Engineer: The target is the large polyvalent protein-associated domain-containing protein: MEKLKLTYIGTDEWSRPVFESEEGRIFKDLNCGDGQLDLCTAGSFDGEPDTPIHYIEKYKNVEFIILGMEEQPSAEEKFNYMMLSRLQSDCDYYLGHGDRNGKNLWAGNVSEQIVKMKELYNSFNDDKKPEWITLDDILEYENKMT

The starting design is an 83-residue minibinder: MSIDELIEALEELIEALRRELRDEEKAYEILRRRFEKFKKRRDEYTEDELEFLRKLAEAFKEGRGLYSPREIMKFLLAFFARR

Computed backbone of the complex, before any changes:
Amino acid sequence: MEKLKLTYIGTDEWSRPVFESEEGRIFKDLNCGDGQLDLCTAGSFDGEPDTPIHYIEKYKNVEFIILGMEEQPSAEEKFNYMMLSRLQSDCDYYLGHGDRNGKNLWAGNVSEQIVKMKELYNSFNDDKKPEWITLDDILEYENKMT
Amino acid sequence: MSIDELIEALEELIEALRRELRDEEKAYEILRRRFEKFKKRRDEYTEDELEFLRKLAEAFKEGRGLYSPREIMKFLLAFFARR
């Protein structure tokens, strides 16, 4: 039985763990981390699932060795990343096409929106802080929106 | 809204997502499984968690607002995965 190493490289927007083989092929778990792996090919990290591996002849007698799963964020962390990203998008809309209408903010007003963003940001451990937004960015949103 | 009213609203939302996102049957199957688990374990959810769900259900009923069906489905999948 052939062995193929798959390294976890991230989780996509549909909560699917994404893996890369040594040859650079991309695979995704269609079960979204719920139990046994249900692997499917994909064209890229952001690409849609293409073909479940059990339909592919060359993978029928392959044992997949999964590496790097310990680096996967917890389900709570994944949800909090999504929520913080959405709160930021609400602020961008508020400052742009949303014409400063607080009703379009998730929290319904500027003060509570900013409080929620700070709380979410600070809830992450230092090594898990999001890479796309900083506390300074949140304070800048507060300054521009107030 | 009561928890029973919330569950009914979420049922309507989830089925609407299935109709809107016909190319996402696998995601729907996972969402349905997680929602059935939520219904059995609803007493284990905090008021903050239930309020998130209420906000989402109300946004959908009011004409979807700034949320697309795909975004709503992604949020529900991630939310229910926490348990």
């Amino acid at each position: 039985m052939e062995k193929l190493k798959l390294t976890y490289i991230g989780t996509d927007e549909w909560s699917r763990p994404v893996f890369e083989s040594e040859e650079g092929r991309i695979f995704k778990d269609l079960n979204c981390g719920d139990g046994q792996l249900d692997l499917c090919t994909a064209g890229s990290f952001d690409g849609e699932p293409d073909t479940p591996i059990h339909y592919i002849e060359k993978y029928k007698n392959v044992e997949f060795i999964i590496l790097g799963m310990e680096e996967q964020p917890s389900a709570e962390e994944k949800f909090n990343y999504m929520m913080l990203s959405r709160l930021q998008s609400d602020c961008d809309y508020y400052l742009g096409h949303g014409d400063r209408n607080g009703k379009n903010l998730w929290a319904g007003n500027v003060s509570e929106q900013i409080v929620k963003m700070k709380e979410l940001y600070n809830s992450f451990n230092d090594d898990k802080k999001p890479e796309w937004i900083t506390l300074d960015d949140i304070l800048e949103y507060e300054n521009k929106m107030t | 809204m009561s928890i029973d009213e919330l569950i009914e609203a979420l049922e309507e939302l989830i089925e609407a997502l299935r109709r809107e996102l016909r190319d996402e049957e696998k995601a729907y199957e996972i969402l349905r499984r997680r929602f059935e688990k939520f219904k059995k374990r609803r007493d284990e959810y905090t008021e903050d968690e239930l309020e998130f769900l209420r906000k989402l259900a109300e946004a959908f009923k009011e004409g979807r607002g700034l949320y697309s069906p795909r975004e709503i489905m992604k949020f529900l999948l991630a939310f229910f995965a926490r348990r």

How does it sit?

Analyst: Helix 4 supplies much of the interface. Its Arg70, Met73, Lys74 and Leu77 gather around target Trp14, while Phe75, Ala78, Phe79 and Arg82 lie along the target helix bearing Phe79, Met82 and Arg86. Binder helix 3 and the following loop meet target Trp106, and helix 2 faces the target loop around Asn31 and Asp34. All the structures and binding effects discussed here are computed rather than measured.

Engineer: What happens with K26D and A27I, in helix 2?

Analyst: This candidate comes out ahead in the prediction and becomes the working design. Asp26 gives up the lysine's contact with target Leu30 and its salt bridge to target Asp38. The larger Ile27 still touches target Trp14 and also reaches Arg16. Fuller packing may outweigh the lost bridge, but neither mutation is tested alone.

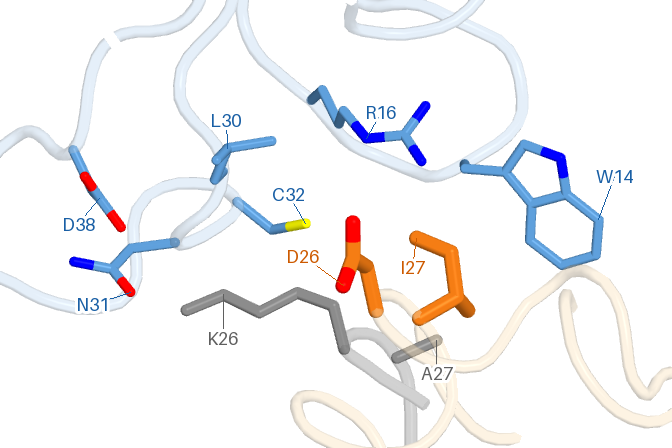
K26D and A27I near target Trp14, Arg16, Leu30 and Asp38, with old side chains gray, new ones orange and target residues blue. These views use one predicted model apiece and draw its polar contacts as dashes; the text follows the consensus of the predictions, so the two can differ.

Engineer: How about F79I and R82Q, in helix 4?

Analyst: The pair is predicted to bind far worse. Binder Ile79 keeps target Phe79 and adds Met82, but Gln82 leaves the arginine's place against target Ala75, Glu76 and Phe79, losing the Glu76 salt bridge. The binder shifts, suggesting that this end of the helix helps hold it in position.

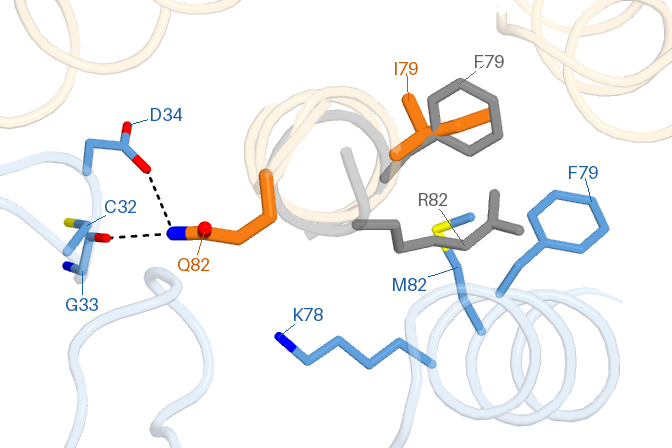
F79I and R82Q near target Asp34, Lys78, Phe79 and Met82, with the old binder laid onto the new pose.

Engineer: And the loop mutations E24R, L66K and Y67M?

Analyst: The modelled interface improves, and all three join the working design. Binder Glu24 sits near the like-charged target Glu48, whereas Arg24 forms a salt bridge with it, despite approaching target Arg16. Lys66 and Met67 preserve their predecessors' contacts around target Arg86, Tyr93, Asn104 and Trp106, and binder Asp26 now pairs with target Arg16. Better charge matching is a plausible cause, though it is not isolated.

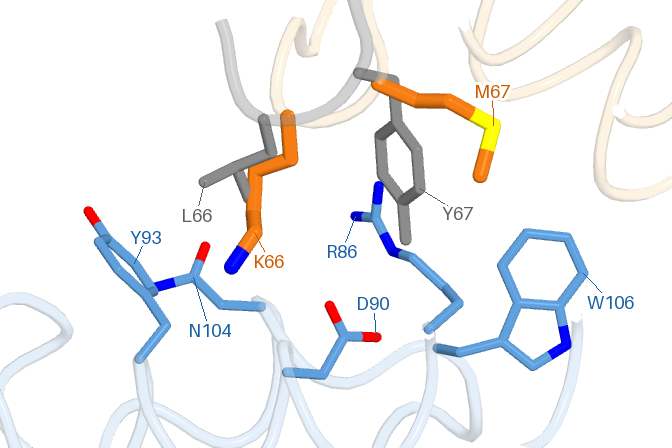
L66K and Y67M beside target Arg86, Tyr93, Asn104 and Trp106.

Engineer: What do I30V and K40E in helix 2 do alongside F75D in helix 4?

Analyst: They are predicted to be strongly deleterious. Binder Phe75 covers target Phe79, Met82, Met83 and Arg86, while aspartate offers only a salt bridge to Arg86, probably a poor exchange on so oily a surface. Val30 also loses target Asn31. Position 40 has no lasting target contact either way.

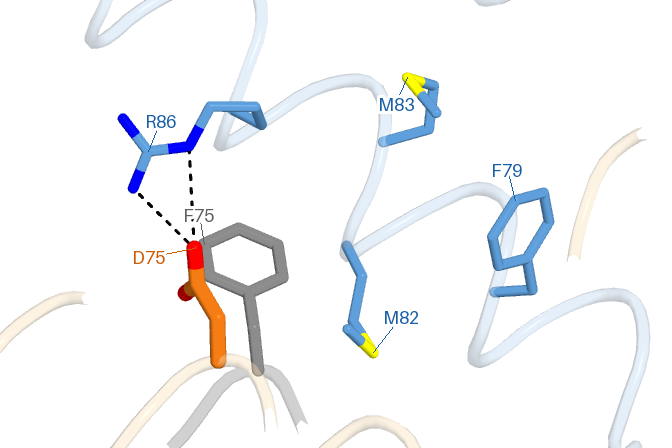
F75D with target Phe79, Met82, Met83 and Arg86.

Engineer: What about G63V in a loop, with K74L in helix 4?

Analyst: That is predicted to be neutral, so the working design stays as it is. Neither residue at 63 engages the target steadily. Leu74 loses the salt bridge to target Glu13 but still lies against Trp14. The bridge may be dispensable because binder Arg70 also pairs with that glutamate.

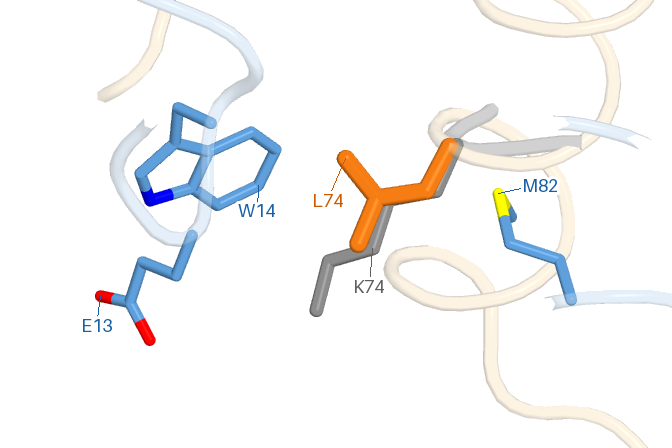
K74L beside target Glu13, Trp14 and Met82.

Engineer: Suppose D48E in helix 3 accompanies R70K and F75D in helix 4.

Analyst: The candidate comes out behind in the prediction. Binder Glu48 newly reaches target Phe79 and Lys116, and Lys70 retains the arginine's contacts with target Glu13 and Trp14. Asp75 again gives up the ring's broad hydrophobic contact, and the additions apparently cannot compensate.

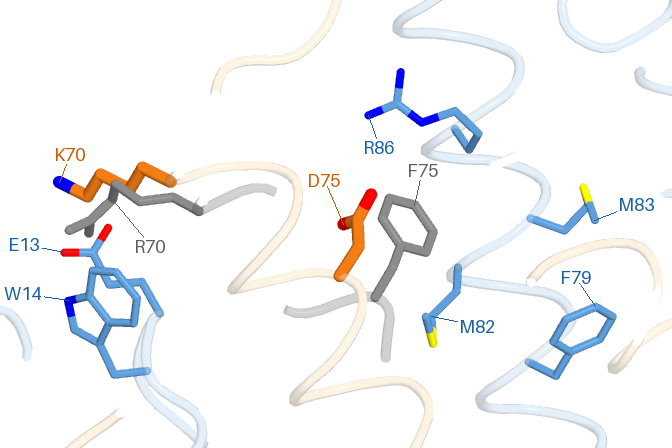
F75D and R70K with target Glu13, Trp14, Phe79 and Arg86.

Engineer: How do I27K in helix 2 and F79L in helix 4 fare?

Analyst: By the model, this candidate is much less likely to bind. Lys27 adds a hydrogen bond to the backbone of target Trp14 but brings positive charge near target Arg16, whose bridge to binder Asp26 disappears. Binder Leu79 still meets target Phe79, without an aromatic ring. Repulsion, poorer packing or both could be responsible.

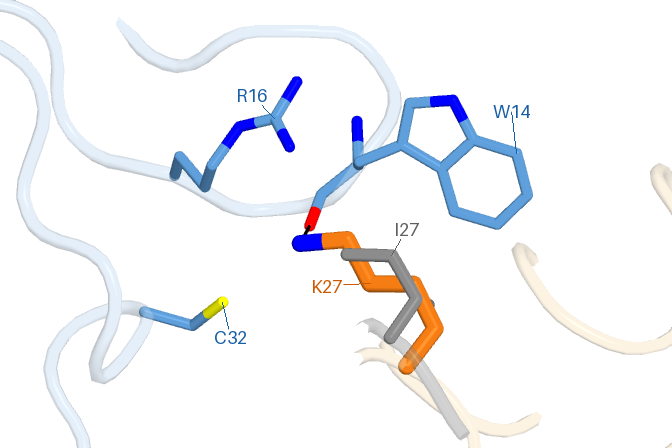
I27K near target Trp14, Arg16 and Cys32.

Engineer: And I30V, K74L and F79V together?

Analyst: The modelled interface deteriorates. Val30 keeps target Asn31 and Cys32, and Leu74 loses target Glu13, as it does in the earlier neutral candidate. That casts suspicion on binder Val79, which offers target Phe79 less surface than a ring does. Nearby, binder Arg82 loses its bridge to target Glu76.

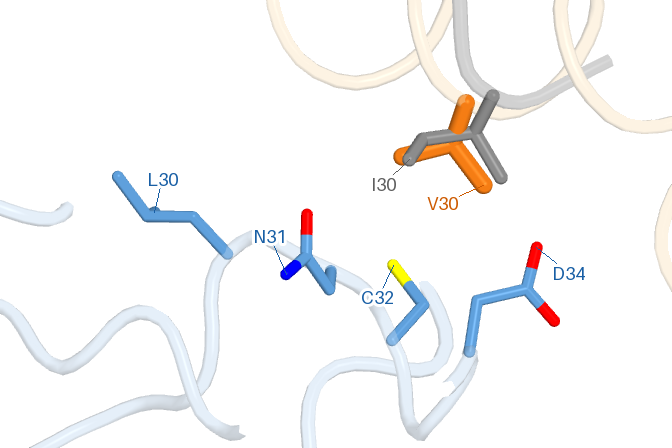
I30V beside target Leu30, Asn31, Cys32 and Asp34.

Engineer: What if K55Y, in helix 3, comes with F75D?

Analyst: Binding is predicted to be worse. Tyr55 touches target Arg86 and Trp106 and hydrogen-bonds to Asp90, but sacrifices the lysine's bond to the Trp106 backbone. Asp75 once more trades packing for a salt bridge. Its setbacks with different partners suggest that this site needs a hydrophobic side chain.

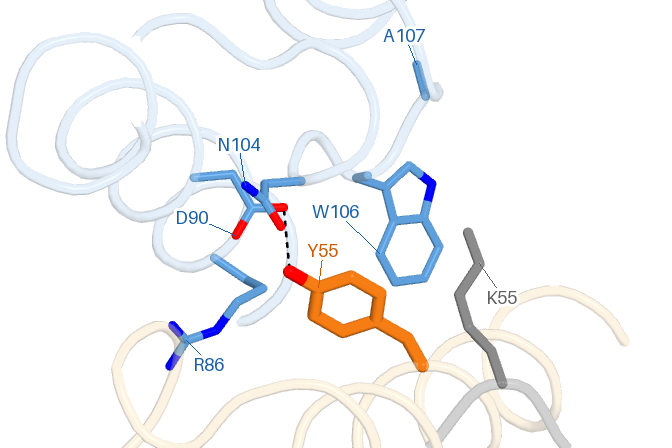
K55Y among target Arg86, Asp90 and Trp106.

Engineer: What follows from I30S in helix 2 and R70A in helix 4?

Analyst: Together they are predicted to be deleterious. Ser30 keeps target Cys32 and hydrogen-bonds to Asp34, but no longer rests on Asn31. Ala70 still touches target Trp14 and cannot form the arginine's bridge to Glu13. Either loss could matter.

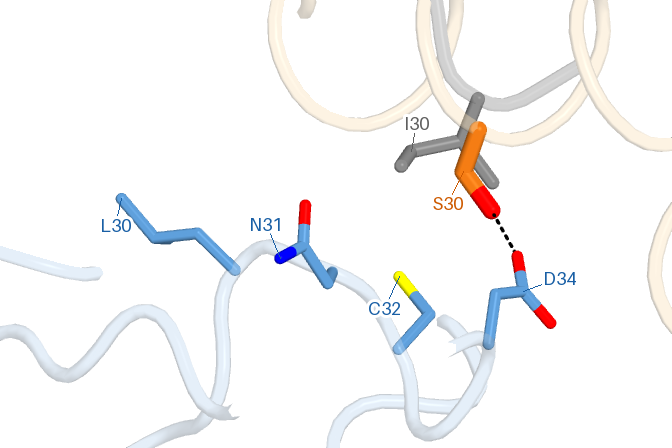
I30S with target Asn31, Cys32 and Asp34.

Engineer: How about I30V with D48E?

Analyst: The prediction is essentially unchanged, and neither is carried forward. Val30 retains target Asn31 and Cys32, so a smaller branched hydrophobe seems adequate. Binder Glu48 gains a salt bridge to target Lys116 without evident benefit, perhaps because water competes for such charges.

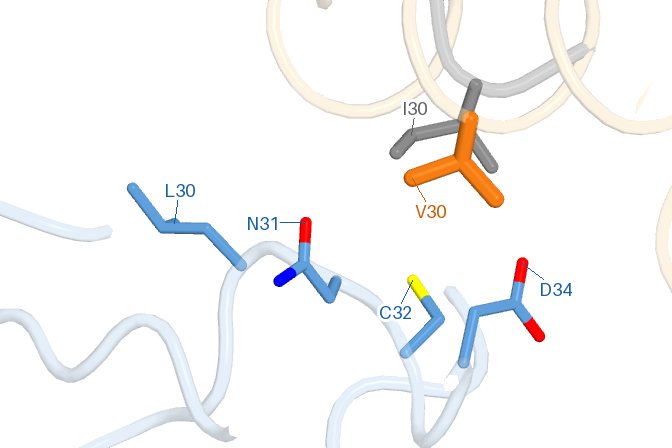
I30V against target Leu30, Asn31, Cys32 and Asp34.

Engineer: What about R24D in the loop and R34Q in helix 2?

Analyst: This candidate falls far behind in the prediction. Asp24 faces target Glu48 with a like charge in place of a salt bridge, and loses target Trp14. Binder Gln34 reduces the bridge with target Asp34 to a hydrogen bond and releases the target Cys32 backbone. Both mutations remove positive charge beside target acids, which probably explains the drop.

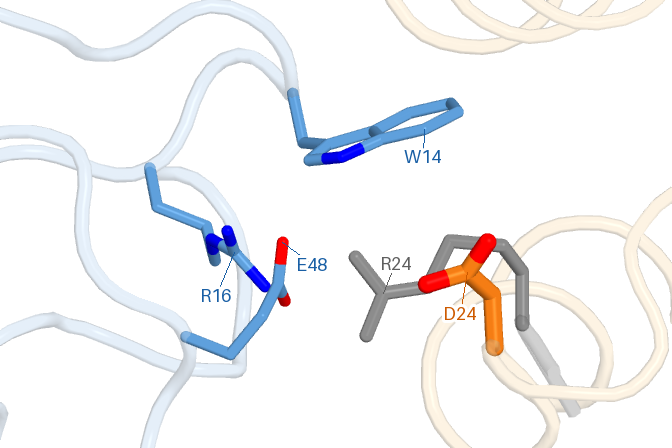
R24D near target Trp14, Arg16 and Glu48.

Engineer: And R24Q and K66A in the loops, with F52N in helix 3?

Analyst: The model makes this one less likely to bind. Gln24 keeps target Trp14 but loses the Glu48 bridge. Asn52 hydrogen-bonds to target Trp106 while abandoning the ring's contacts with target Phe79 and Met83. Ala66 loses target Tyr93 and Asn104 and only grazes Arg86. With losses at every site, the cost cannot be assigned to one.

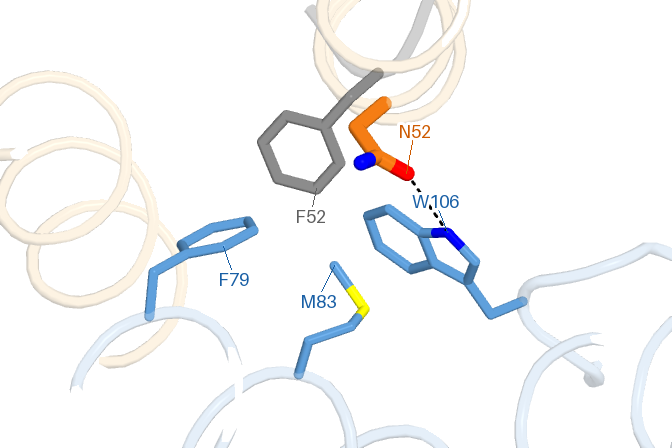
F52N beside target Phe79, Met83 and Trp106.

Engineer: How does K55Y do with R82A?

Analyst: The modelled interface deteriorates sharply. Tyr55 now rests on target Arg86, and binder positions 52, 55 and 56 all lose target Trp106. Ala82 touches only target Lys78, forfeiting the arginine's packing and its bridge to Glu76. Two separate patches appear to be disturbed at once.

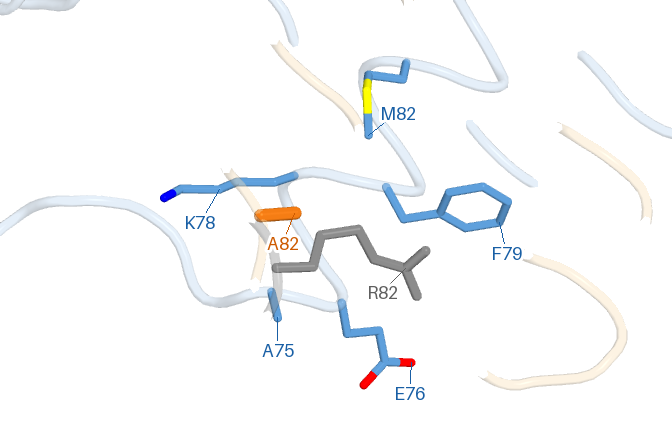
R82A with target Ala75, Glu76, Lys78 and Phe79.

Engineer: What of L56F in helix 3, K66M in the loop and E71L in helix 4?

Analyst: They come out behind in the prediction. Phe56 meets target Trp106 just as leucine does. Met66 keeps its backbone hydrogen bond to target Arg86 but moves from Tyr93 and Asn104 to Trp106, which binder Met67 loses. Leu71 cannot replace the glutamate's salt bridge to target Arg86. The missing charge pair and the rearranged loop contacts are both possible causes.

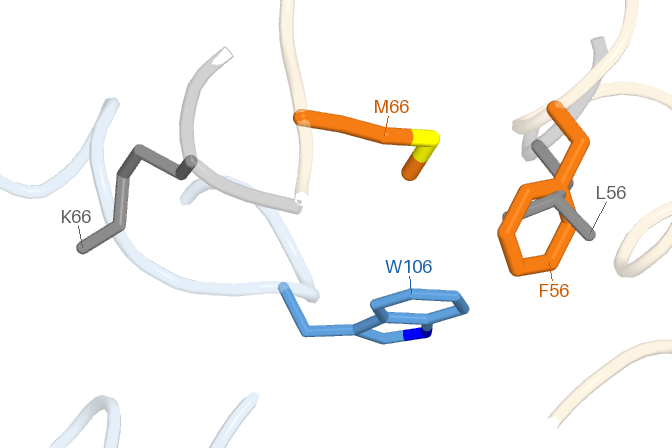
K66M and L56F around target Trp106, with the old binder laid onto the new pose.

Engineer: What happens with R34E, K66M and R82Q?

Analyst: The combination is predicted to bind far worse. Binder Glu34 puts negative charge beside target Asp34, although binder Lys37 picks up a bridge there. Met66 retains only target Asn104. Gln82 keeps the arginine's packing this time, but not its bridge to target Glu76. Poorer charge matching seems the likeliest reading.

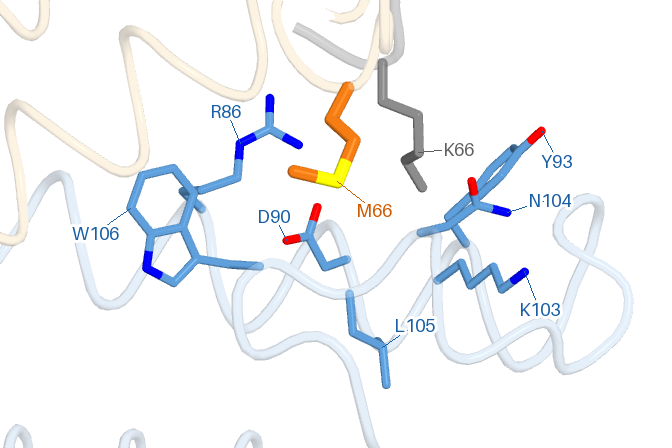
K66M near target Arg86, Tyr93, Asn104 and Trp106.

Engineer: And K55R with L56F, both in helix 3?

Analyst: These are predicted to be strongly deleterious. Arg55 leaves target Trp106 to bond with the Ala107 backbone and pair with Glu112, while Phe56 stays against the tryptophan. Binder Asp26 also loses target Arg16. Lysine's particular fit may matter, but the contacts do not readily explain so large a drop.

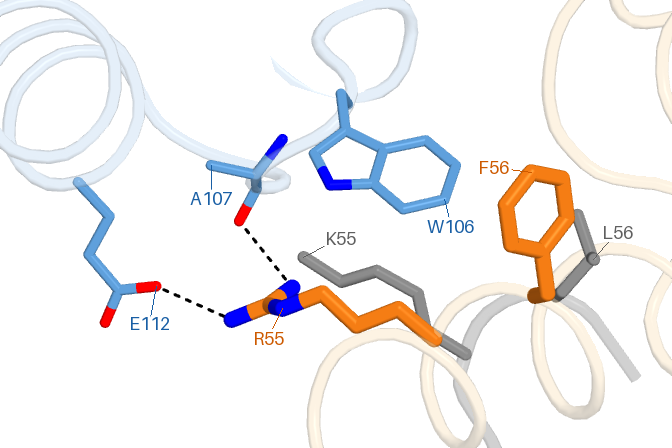
K55R and L56F beside target Trp106, Ala107 and Glu112.

Engineer: Which design is best overall?

Analyst: The one carrying E24R, K26D, A27I, L66K and Y67M. It is predicted to bind better than the start, with a confidently modelled interface. Its sequence is: MSIDELIEALEELIEALRRELRDREDIYEILRRRFEKFKKRRDEYTEDELEFLRKLAEAFKEGRGKMSPREIMKFLLAFFARR

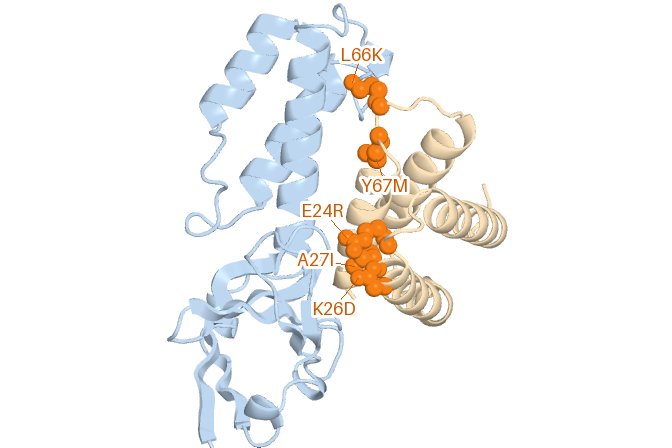
The final complex, with the target pale blue, the binder pale orange and side chains that differ from the start as orange spheres.

Engineer: What does this target want from a binder?

Analyst: The predictions favor hydrophobic cover bordered by matched charges, though grouped mutations leave each position's role an inference. Binder Phe52, Phe75 and Phe79 supply aromatic rings to the patch around target Phe79. Binder Ile27, Met73 and Leu77 give target Trp14 nonpolar neighbors, while Lys55, Leu56 and Met67 surround target Trp106 and Lys66 reaches target Tyr93.

For charges, the model prefers binder arginines at 24, 34, 70 and 82, facing target Glu48, Asp34, Glu13 and Glu76 respectively. Binder Asp26 and Glu71 complement target Arg16 and Arg86. Valine at binder position 30 and leucine at 74 appear tolerated.

The predictions disfavor candidates that make binder position 52 or 75 polar, remove the ring at 79, replace Lys55 or Arg82, or put an acid opposite a target acid. A new salt bridge or hydrogen bond seems a poor substitute for broad packing here.